A glutamate sits among the valines of a helix in the target, a thioesterase domain-containing protein from Sphingomonas, and beside that helix runs the exposed edge of a β-sheet. An 84-residue minibinder is modelled against this site. All structures and binding effects described here come from computing and evaluating model interfaces, and none has been measured.

Target sequence: MAIWTRPIDLAQLNTLGEGVLPGLLEIEFTDHGDDWLRARMPVGRKVHQPFGRLHGGASVVLAETVASVAGAMAVPDGKVTVGLDINANHVRAARDGYVHATAKAEQLGRTTQVWTIRIEDDAGKLICLSRMTAAVIDAAAG

Starting binder sequence: GFDFFDFYALYAAFDKAGFFDFDDDEPFTINVKYWPDGNILYADVEINGTTYKATVTKESEDEVTVTIEDIYGNDYVFYFRRRR

Predicted complex (target, then binder):
């Protein structure tokens, strides 16, 4: 069964990044399944601008974006997530086209979430492997 | 609380300071740990074995300040504002 406590509306998710950093990196949510959420980000010539200097580090930003959004869509009402840590191993260069990040739920506990994020190029080759852990806490006024 | 913008401000600051200046085919490893406390998000950002201490201070709903301390004790300060 699907893990989502809120409906996944890709068009709505893609409006959340307008005017903030994910929109500046052109991250686009593209697909979802019962326990995973996917987004893509352009690489290559589109990233030769100042933002193109993110090729080496852009995988971490993409991984955290997709996993954080997925985590927020999977918490019960009255709860929010807070990131605890993220690890990333960038293992292959991406030259042109897109990279595609799939965040898959590994554990959705009462107090913690664990996500793996695989980032692949258009040919399906692994670019970056990441794991993110988030705490699940009460949605109190901060 | 800290949201989407706060975490991206952290990584954008590291990029602007030049800590993500790797060749496309150069492998790298990053490990980040977060500790929120009030309006400040503390982070230890380890890049290829070197740890940088950083903070994201939420000045308002739309504005954050990111501070990064390098291994020599120099501070880098960046200001970010979201559009709504």
């Amino acid at each position: 069964m699907a893990i989502w406590t809120r409906p996944i509306d890709l068009a709505q998710l893609n409006t959340l990044g307008e005017g903030v950093l994910p929109g500046l990196l052109e991250i686009e949510f593209t697909d979802h399944g019962d326990d995973w959420l996917r987004a893509r980000m352009p690489v290559g010539r589109k990233v030769h601008q100042p933002f193109g200097r993110l090729h080496g580090g852009a995988s971490v930003v993409l991984a955290e974006t997709v996993a954080s959004v997925a985590g927020a869509m999977a918490v019960p009402d009255g709860k929010v997530t807070v990131g605890l840590d993220i690890n990333a191993n960038h293992v292959r260069a991406a030259r042109d086209g897109y990279v595609h990040a799939t965040a898959k739920a590994e554990q959705l506990g009462r107090t913690t979430q664990v996500w793996t994020i695989r980032i692949e190029d258009d040919a399906g080759k692994l670019i970056c492997l990441s794991r993110m852990t988030a705490a699940v806490i009460d949605a109190a006024a901060g | 609380g800290f949201d989407f913008f706060d975490f991206y401000a952290l990584y954008a600051a590291f990029d602007k300071a030049g800590f993500f200046d790797f060749d496309d085919d150069e492998p790298f490893t990053i490990n980040v740990k977060y500790w929120p406390d009030g309006n400040i998000l503390y982070a230890d950002v380890e890049i290829n074995g070197t740890t940088y201490k950083a903070t994201v201070t939420k000045e308002s709903e739309d504005e954050v300040t990111v501070t990064i301390e390098d291994i020599y004790g120099n501070d880098y300060v960046f200001y970010f504002r979201r559009r709504r």

In the starting model, the binder's first strand extends the target's sheet: binder F28, I30, V32 and Y34 form backbone hydrogen bonds with target H90, A88, I86 and L84, respectively. The binder's first helix lays F7 against the glutamate, target E64, and Y11 against target V60 and V61. Binder Y11 and Y34 both hydrogen-bond to E64. Each trial makes one substitution in the binder and is compared with the running best, initially this design.

Trial 1 makes the loop substitution P27Q, and predicted binding is unchanged. The proline only grazes target H90, while the glutamine rests against target V91, a contact that brings no evident benefit.

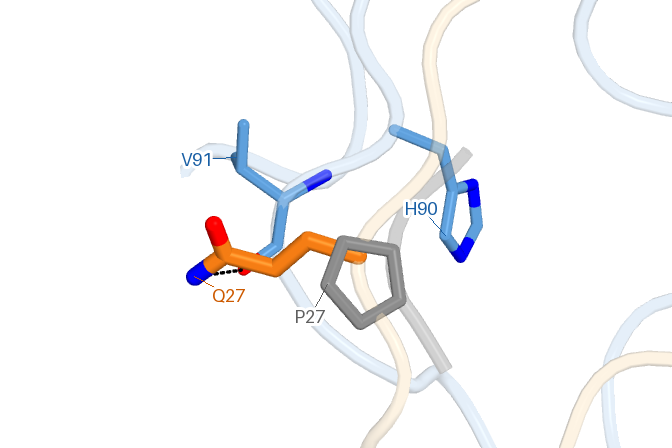
P27Q near target H90 and V91, with the old side chain in gray, the new one in orange and target residues in blue. Throughout, dashed lines are the polar contacts of just the one model drawn; the text counts only contacts that most of the models share.

Trial 2, E26L in the same loop, also leaves predicted affinity level. Glutamate hardly reaches target H90, whereas leucine lies against H90, R92 and A93, and binder I30 also meets H90. The loss of the hydrogen bond from binder T29 to target N89 may offset this packing.

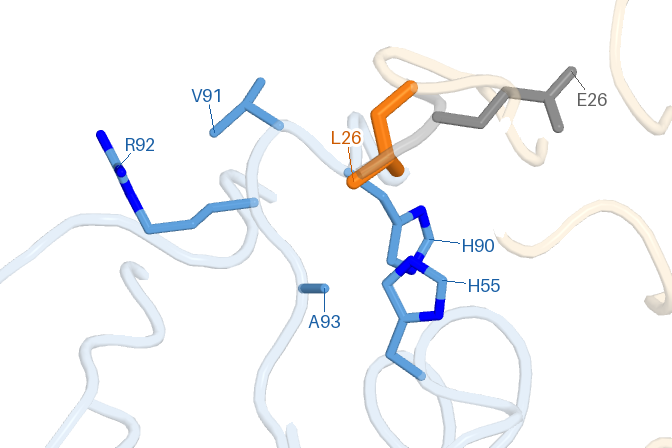
E26L with target H55, H90, V91, R92 and A93, the old binder overlaid on the new pose.

With E26Q in trial 3, computed binding again holds steady. Glutamine skims target H90 just as glutamate does, suggesting that the charge matters little here. Elsewhere, binder F4 loses contact with target P22.

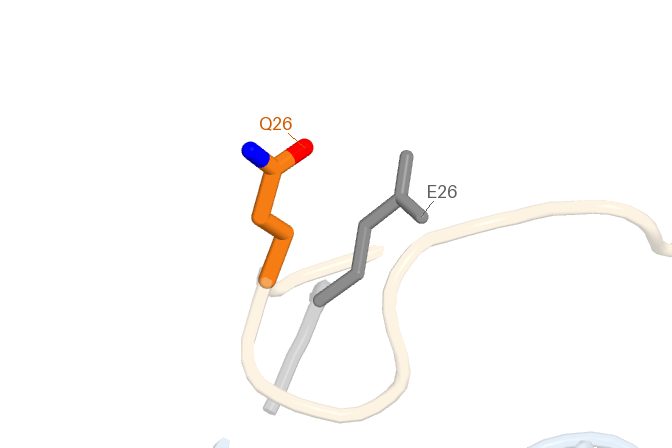
E26Q, with no target residue near enough to draw.

Trial 4 places I68L in the fourth strand, with no change in predicted binding. Neither isomer makes lasting contact with the target, and a new contact between binder F20 and target L54 has no apparent effect.

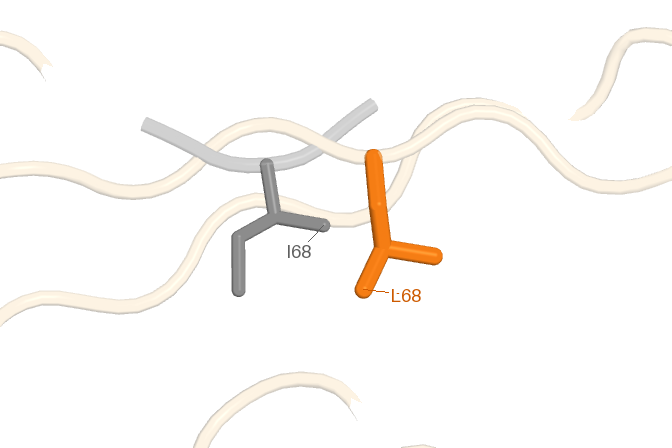
I68L, with no target residue within drawing range.

In trial 5, V32L in the first strand leaves predicted affinity where it was. The backbone hydrogen bond to target I86 survives, although the longer leucine loses valine's packing against that residue, and binder Y34 parts from target D85. Keeping the strands paired may be enough to absorb these losses.

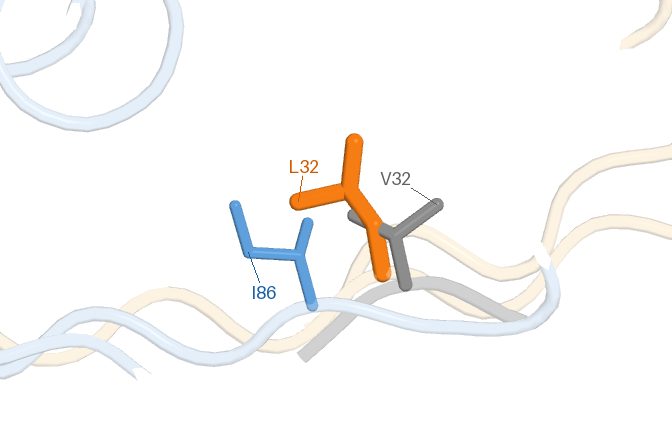
V32L beside target I86.

Trial 6 tests K33M, one step along the strand, and computed binding stays about the same. Both side chains only brush target L84 and D85, so the lysine has no salt bridge with D85 to lose.

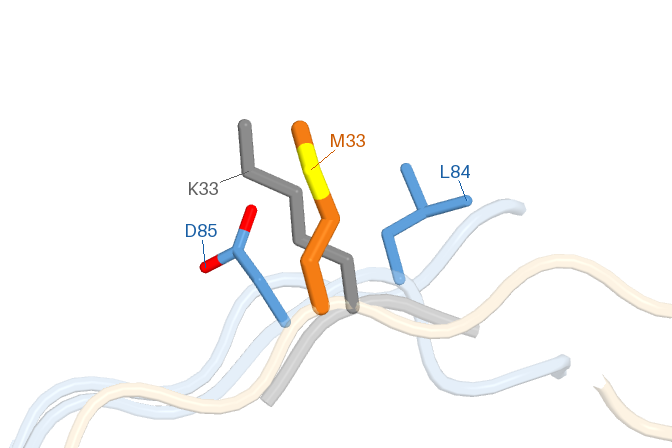
K33M with target L84 and D85.

Predicted binding is unchanged by D21N in trial 7. This loop position has no stable target contact as either acid or amide. Binder D15 gains a hydrogen bond to the backbone of target F51, without noticeable benefit.

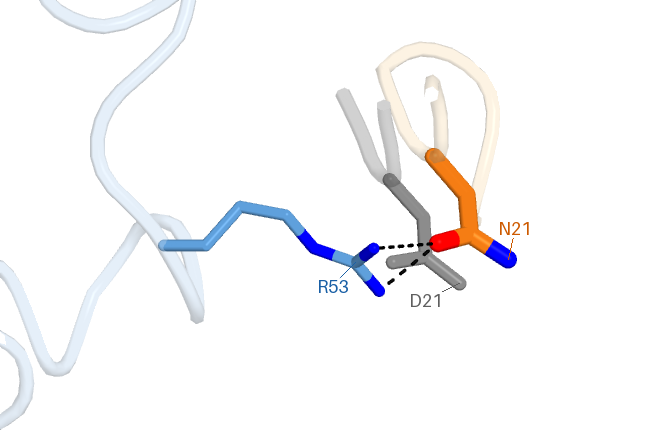
D21N near target R53.

Trial 8 brings F7M to the first helix, and the calculation is indifferent. Flexible, nonpolar methionine lies against target E64 as the ring does, so aromaticity seems dispensable here. Contact with target G56 passes from binder F28 to binder F20.

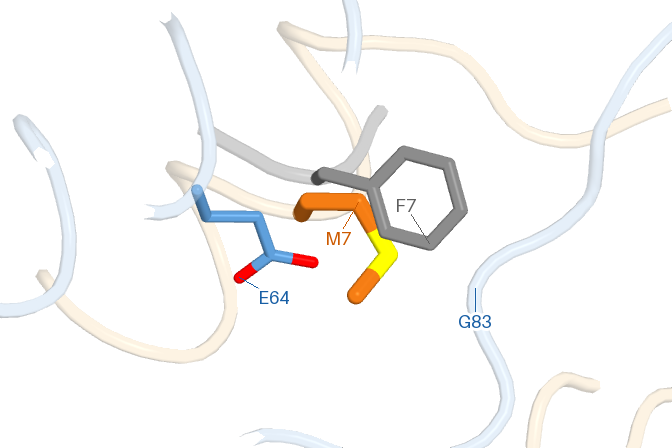
F7M with target E64 and G83.

The V32W design of trial 9 is expected to be a weaker binder. Valine packs against target I86 and pairs with its backbone, but with tryptophan the binder cannot be placed reliably, so there are no new contacts to interpret. Since leucine is tolerated, the likely problem is that an indole is too bulky for this spot.

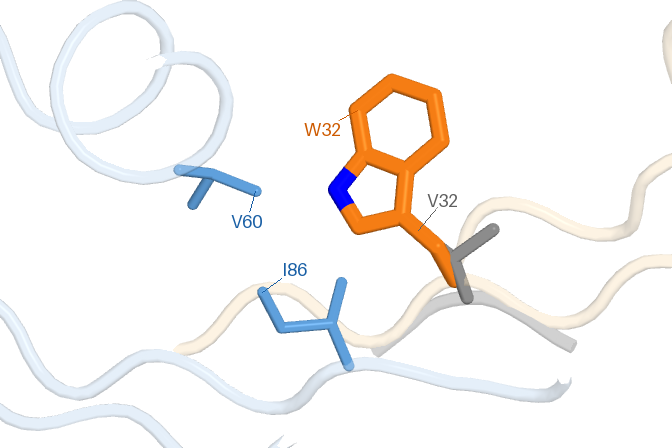
V32W with target V60 and I86.

In trial 10, D21E makes no difference to predicted affinity. The longer acid still finds no lasting partner on the target, consistent with the result for asparagine.

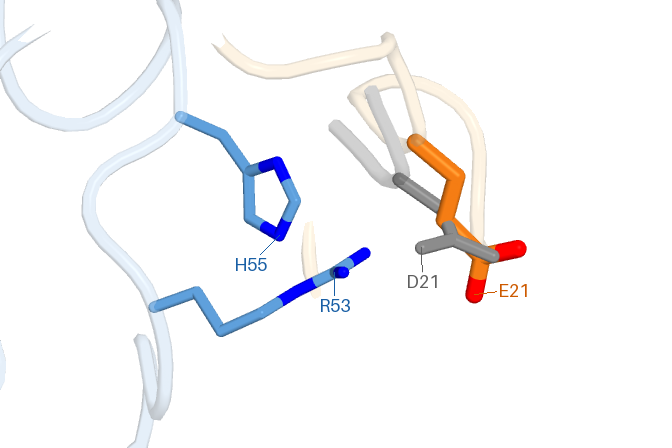
D21E near target R53 and H55.

Trial 11 introduces R82W near the binder's C-terminus, and computed binding is unmoved. Arginine only grazes target V20, while tryptophan hydrogen-bonds to the backbone of target G19 and leans on L24. The contacts do not explain why this brings no gain.

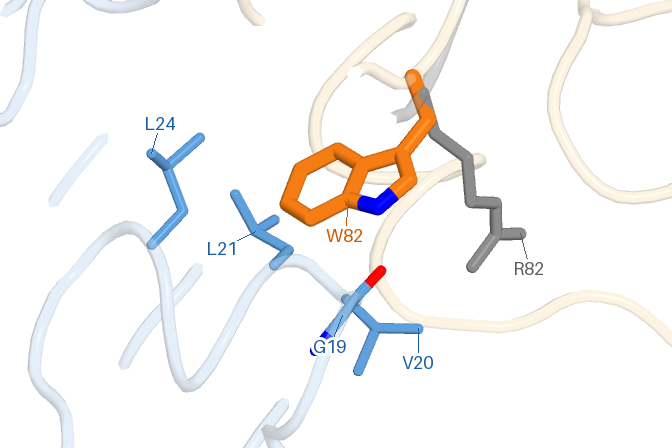
R82W with target G19, V20, L21 and L24, the old binder superimposed on the new pose.

F7D, in trial 12, leaves predicted binding unchanged. Aspartate keeps phenylalanine's contact with target E64 but puts two negative charges together, which is normally costly. New packing of binder Y8 on target F51 and binder F20 on target L54 may compensate.

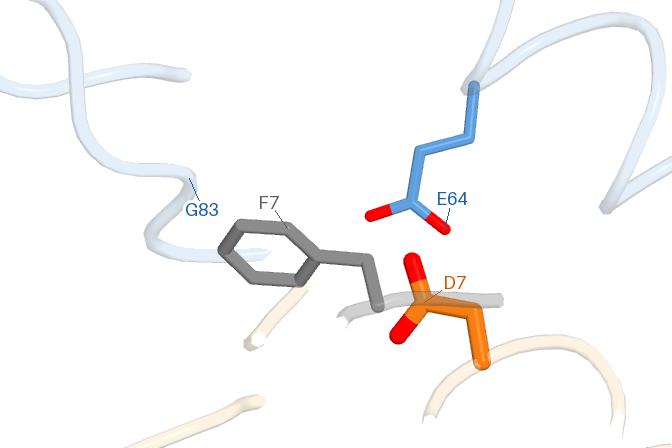
F7D with target E64 and G83.

Trial 13, R82M, is neither favored nor disfavored by the calculation. Methionine settles against target V20, which arginine scarcely reaches. Binder Y8 gains contact with target L25, while binder I30 loses target V60. The starting design is still the running best.

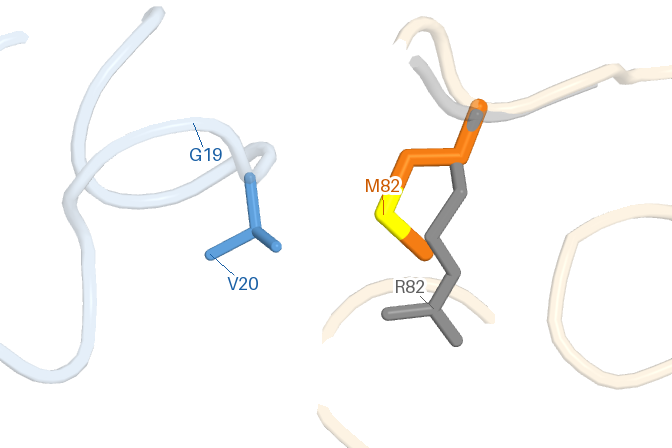
R82M with target G19 and V20, the old binder overlaid on the new pose.

Trial 14 puts F28W in the first strand, and predicted affinity rises. Tryptophan retains both the backbone hydrogen bond and the packing with target H90, though phenylalanine's contact with target G56 is absent in this model. Binder Y8 gains target L25 and binder I30 loses target V60, but the same shifts accompany R82M without benefit. The broader ring may simply cover the surface beside H90 better. F28W is carried forward into the running best.

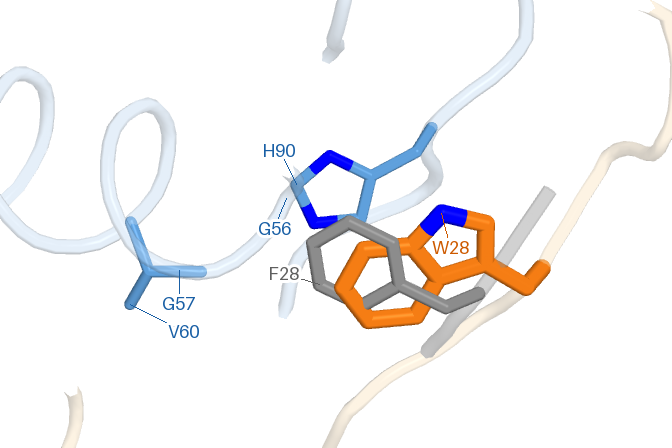
F28W among target G56, G57, V60 and H90.

With P27V in trial 15, computed binding goes down. Valine packs against target V91, where proline only skims H90 and V91, but the hydrogen bonds to target N87 from binder N31 and the I30 backbone disappear. Valine may disturb the way the loop leads into the paired strand. Proline itself need not be essential, since glutamine is tolerated, albeit in the design with F28.

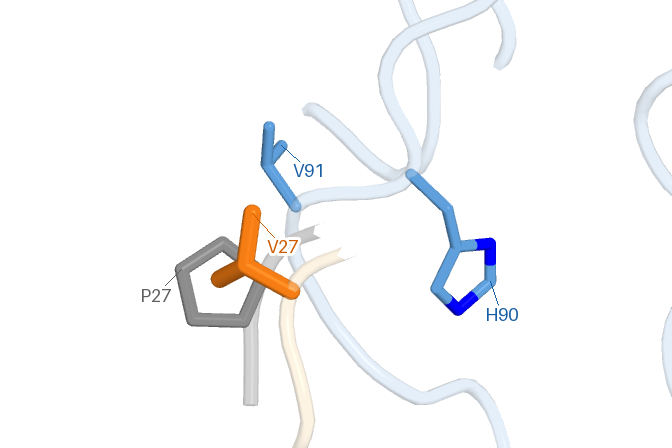
P27V beside target H90 and V91.

Trial 16 reverses a charge with K33E, and predicted binding is unchanged. Glutamate, like lysine, makes only glancing contact with target L84 and D85. Positive, neutral and negative side chains all fare alike here, suggesting little electrostatic coupling to D85.

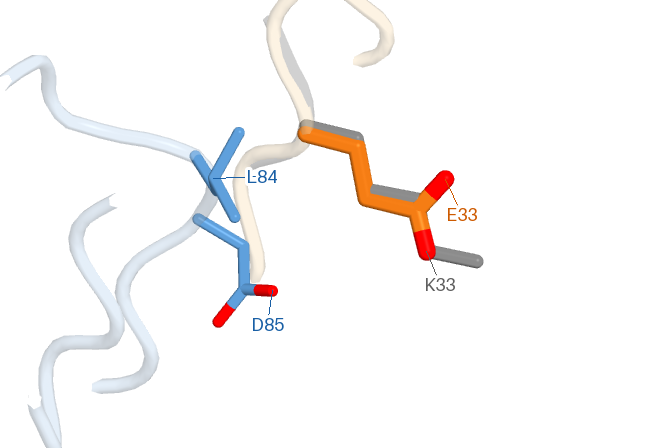
K33E with target L84 and D85.

In trial 17, T51K in the third strand improves predicted binding. Neither threonine nor lysine has a persistent target contact. Elsewhere, binder I30 regains target V60, and binder N31 stops packing against target N87. The effect is presumably indirect, perhaps through the binder's fold or overall charge, but the contacts do not settle it. T51K joins F28W in the running best.

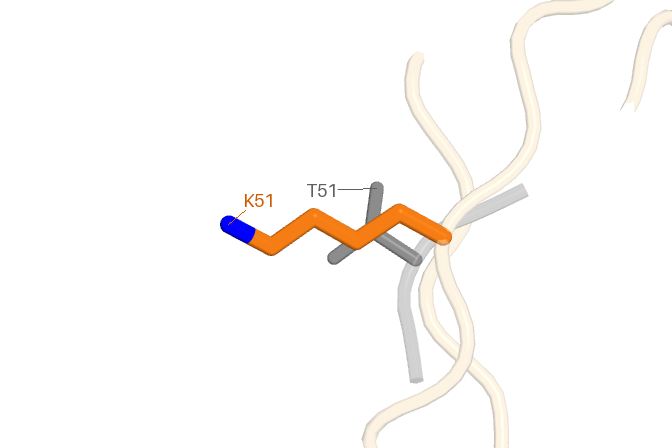
T51K, with no target residue close enough to show.

Trial 18 makes the substitution W28L, and predicted affinity falls. In the running best, tryptophan lies against target G57 and H90. Leucine keeps the backbone hydrogen bond to H90 but packs only against G56. Binder D15 also loses its packing on G56 and its hydrogen bonds to the backbones of target H55 and G56, while binder K33 gains contact with target D85. Together with F28W, this suggests that the site suits a large aromatic side chain.

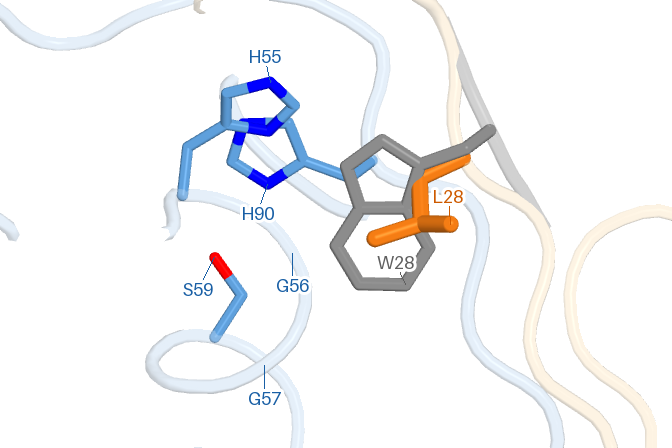
W28L with target H55, G56, G57, S59 and H90.

Y11M, in the first helix, is favored by the calculation in trial 19. Methionine gives up tyrosine's hydrogen bond to target E64 while staying against V60 and V61. Binder F7 now reaches target V60, V61 and I86, although binder Y34 loses its contact with I86. A slimmer side chain plausibly lets the helix fit this nonpolar patch more closely, outweighing the lost bond. Y11M is kept.

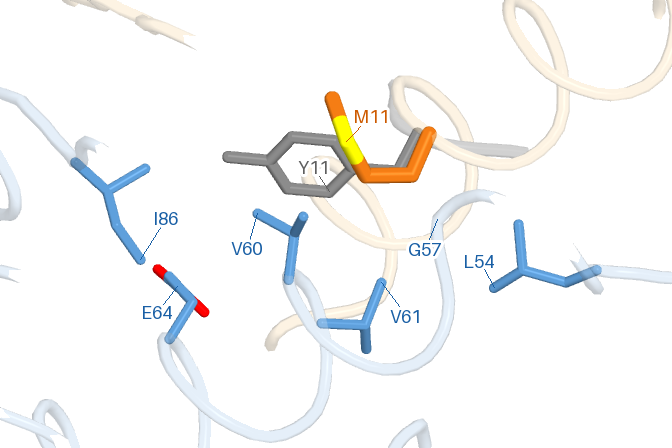
Y11M with target L54, G57, V60, V61, E64 and I86.

The overall best design combines F28W, T51K and Y11M. It is expected to be a far stronger binder than the starting design, and its interface is modelled with confidence.

Final binder sequence: GFDFFDFYALMAAFDKAGFFDFDDDEPWTINVKYWPDGNILYADVEINGTKYKATVTKESEDEVTVTIEDIYGNDYVFYFRRRR

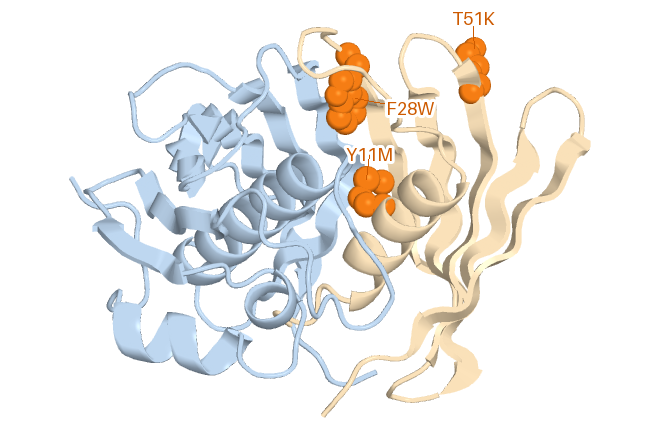
The whole final complex, with the target in pale blue, the binder in pale orange and the side chains from Y11M, F28W and T51K as orange spheres.

The predictions favor a binder that pairs a strand with the target's sheet edge from L84 to H90, through the backbones of binder positions 28, 30, 32 and 34. Position 28 does best with a large aromatic ring against target H90 and the nearby glycines, and position 32 with a modest aliphatic side chain beside target I86. Binder I30 covers target V60 and A88, and binder Y34 hydrogen-bonds to target E64, though neither is tested by substitution.

The other half of the modelled interface is largely nonpolar. Methionine is preferred to tyrosine at binder position 11, over target V60 and V61. Binder F7 shares that patch but tolerates replacement, while binder F2, F4 and Y8 extend the cover toward target L21, V69 and A72. Away from the interface, lysine is preferred to threonine at binder position 51.

The calculation disfavors tryptophan at binder position 32, leucine at 28 and valine at 27, all in or next to the paired strand. It gives no reward for extra peripheral contacts at positions 26 and 82, or for the charge changes tried at 21 and 33.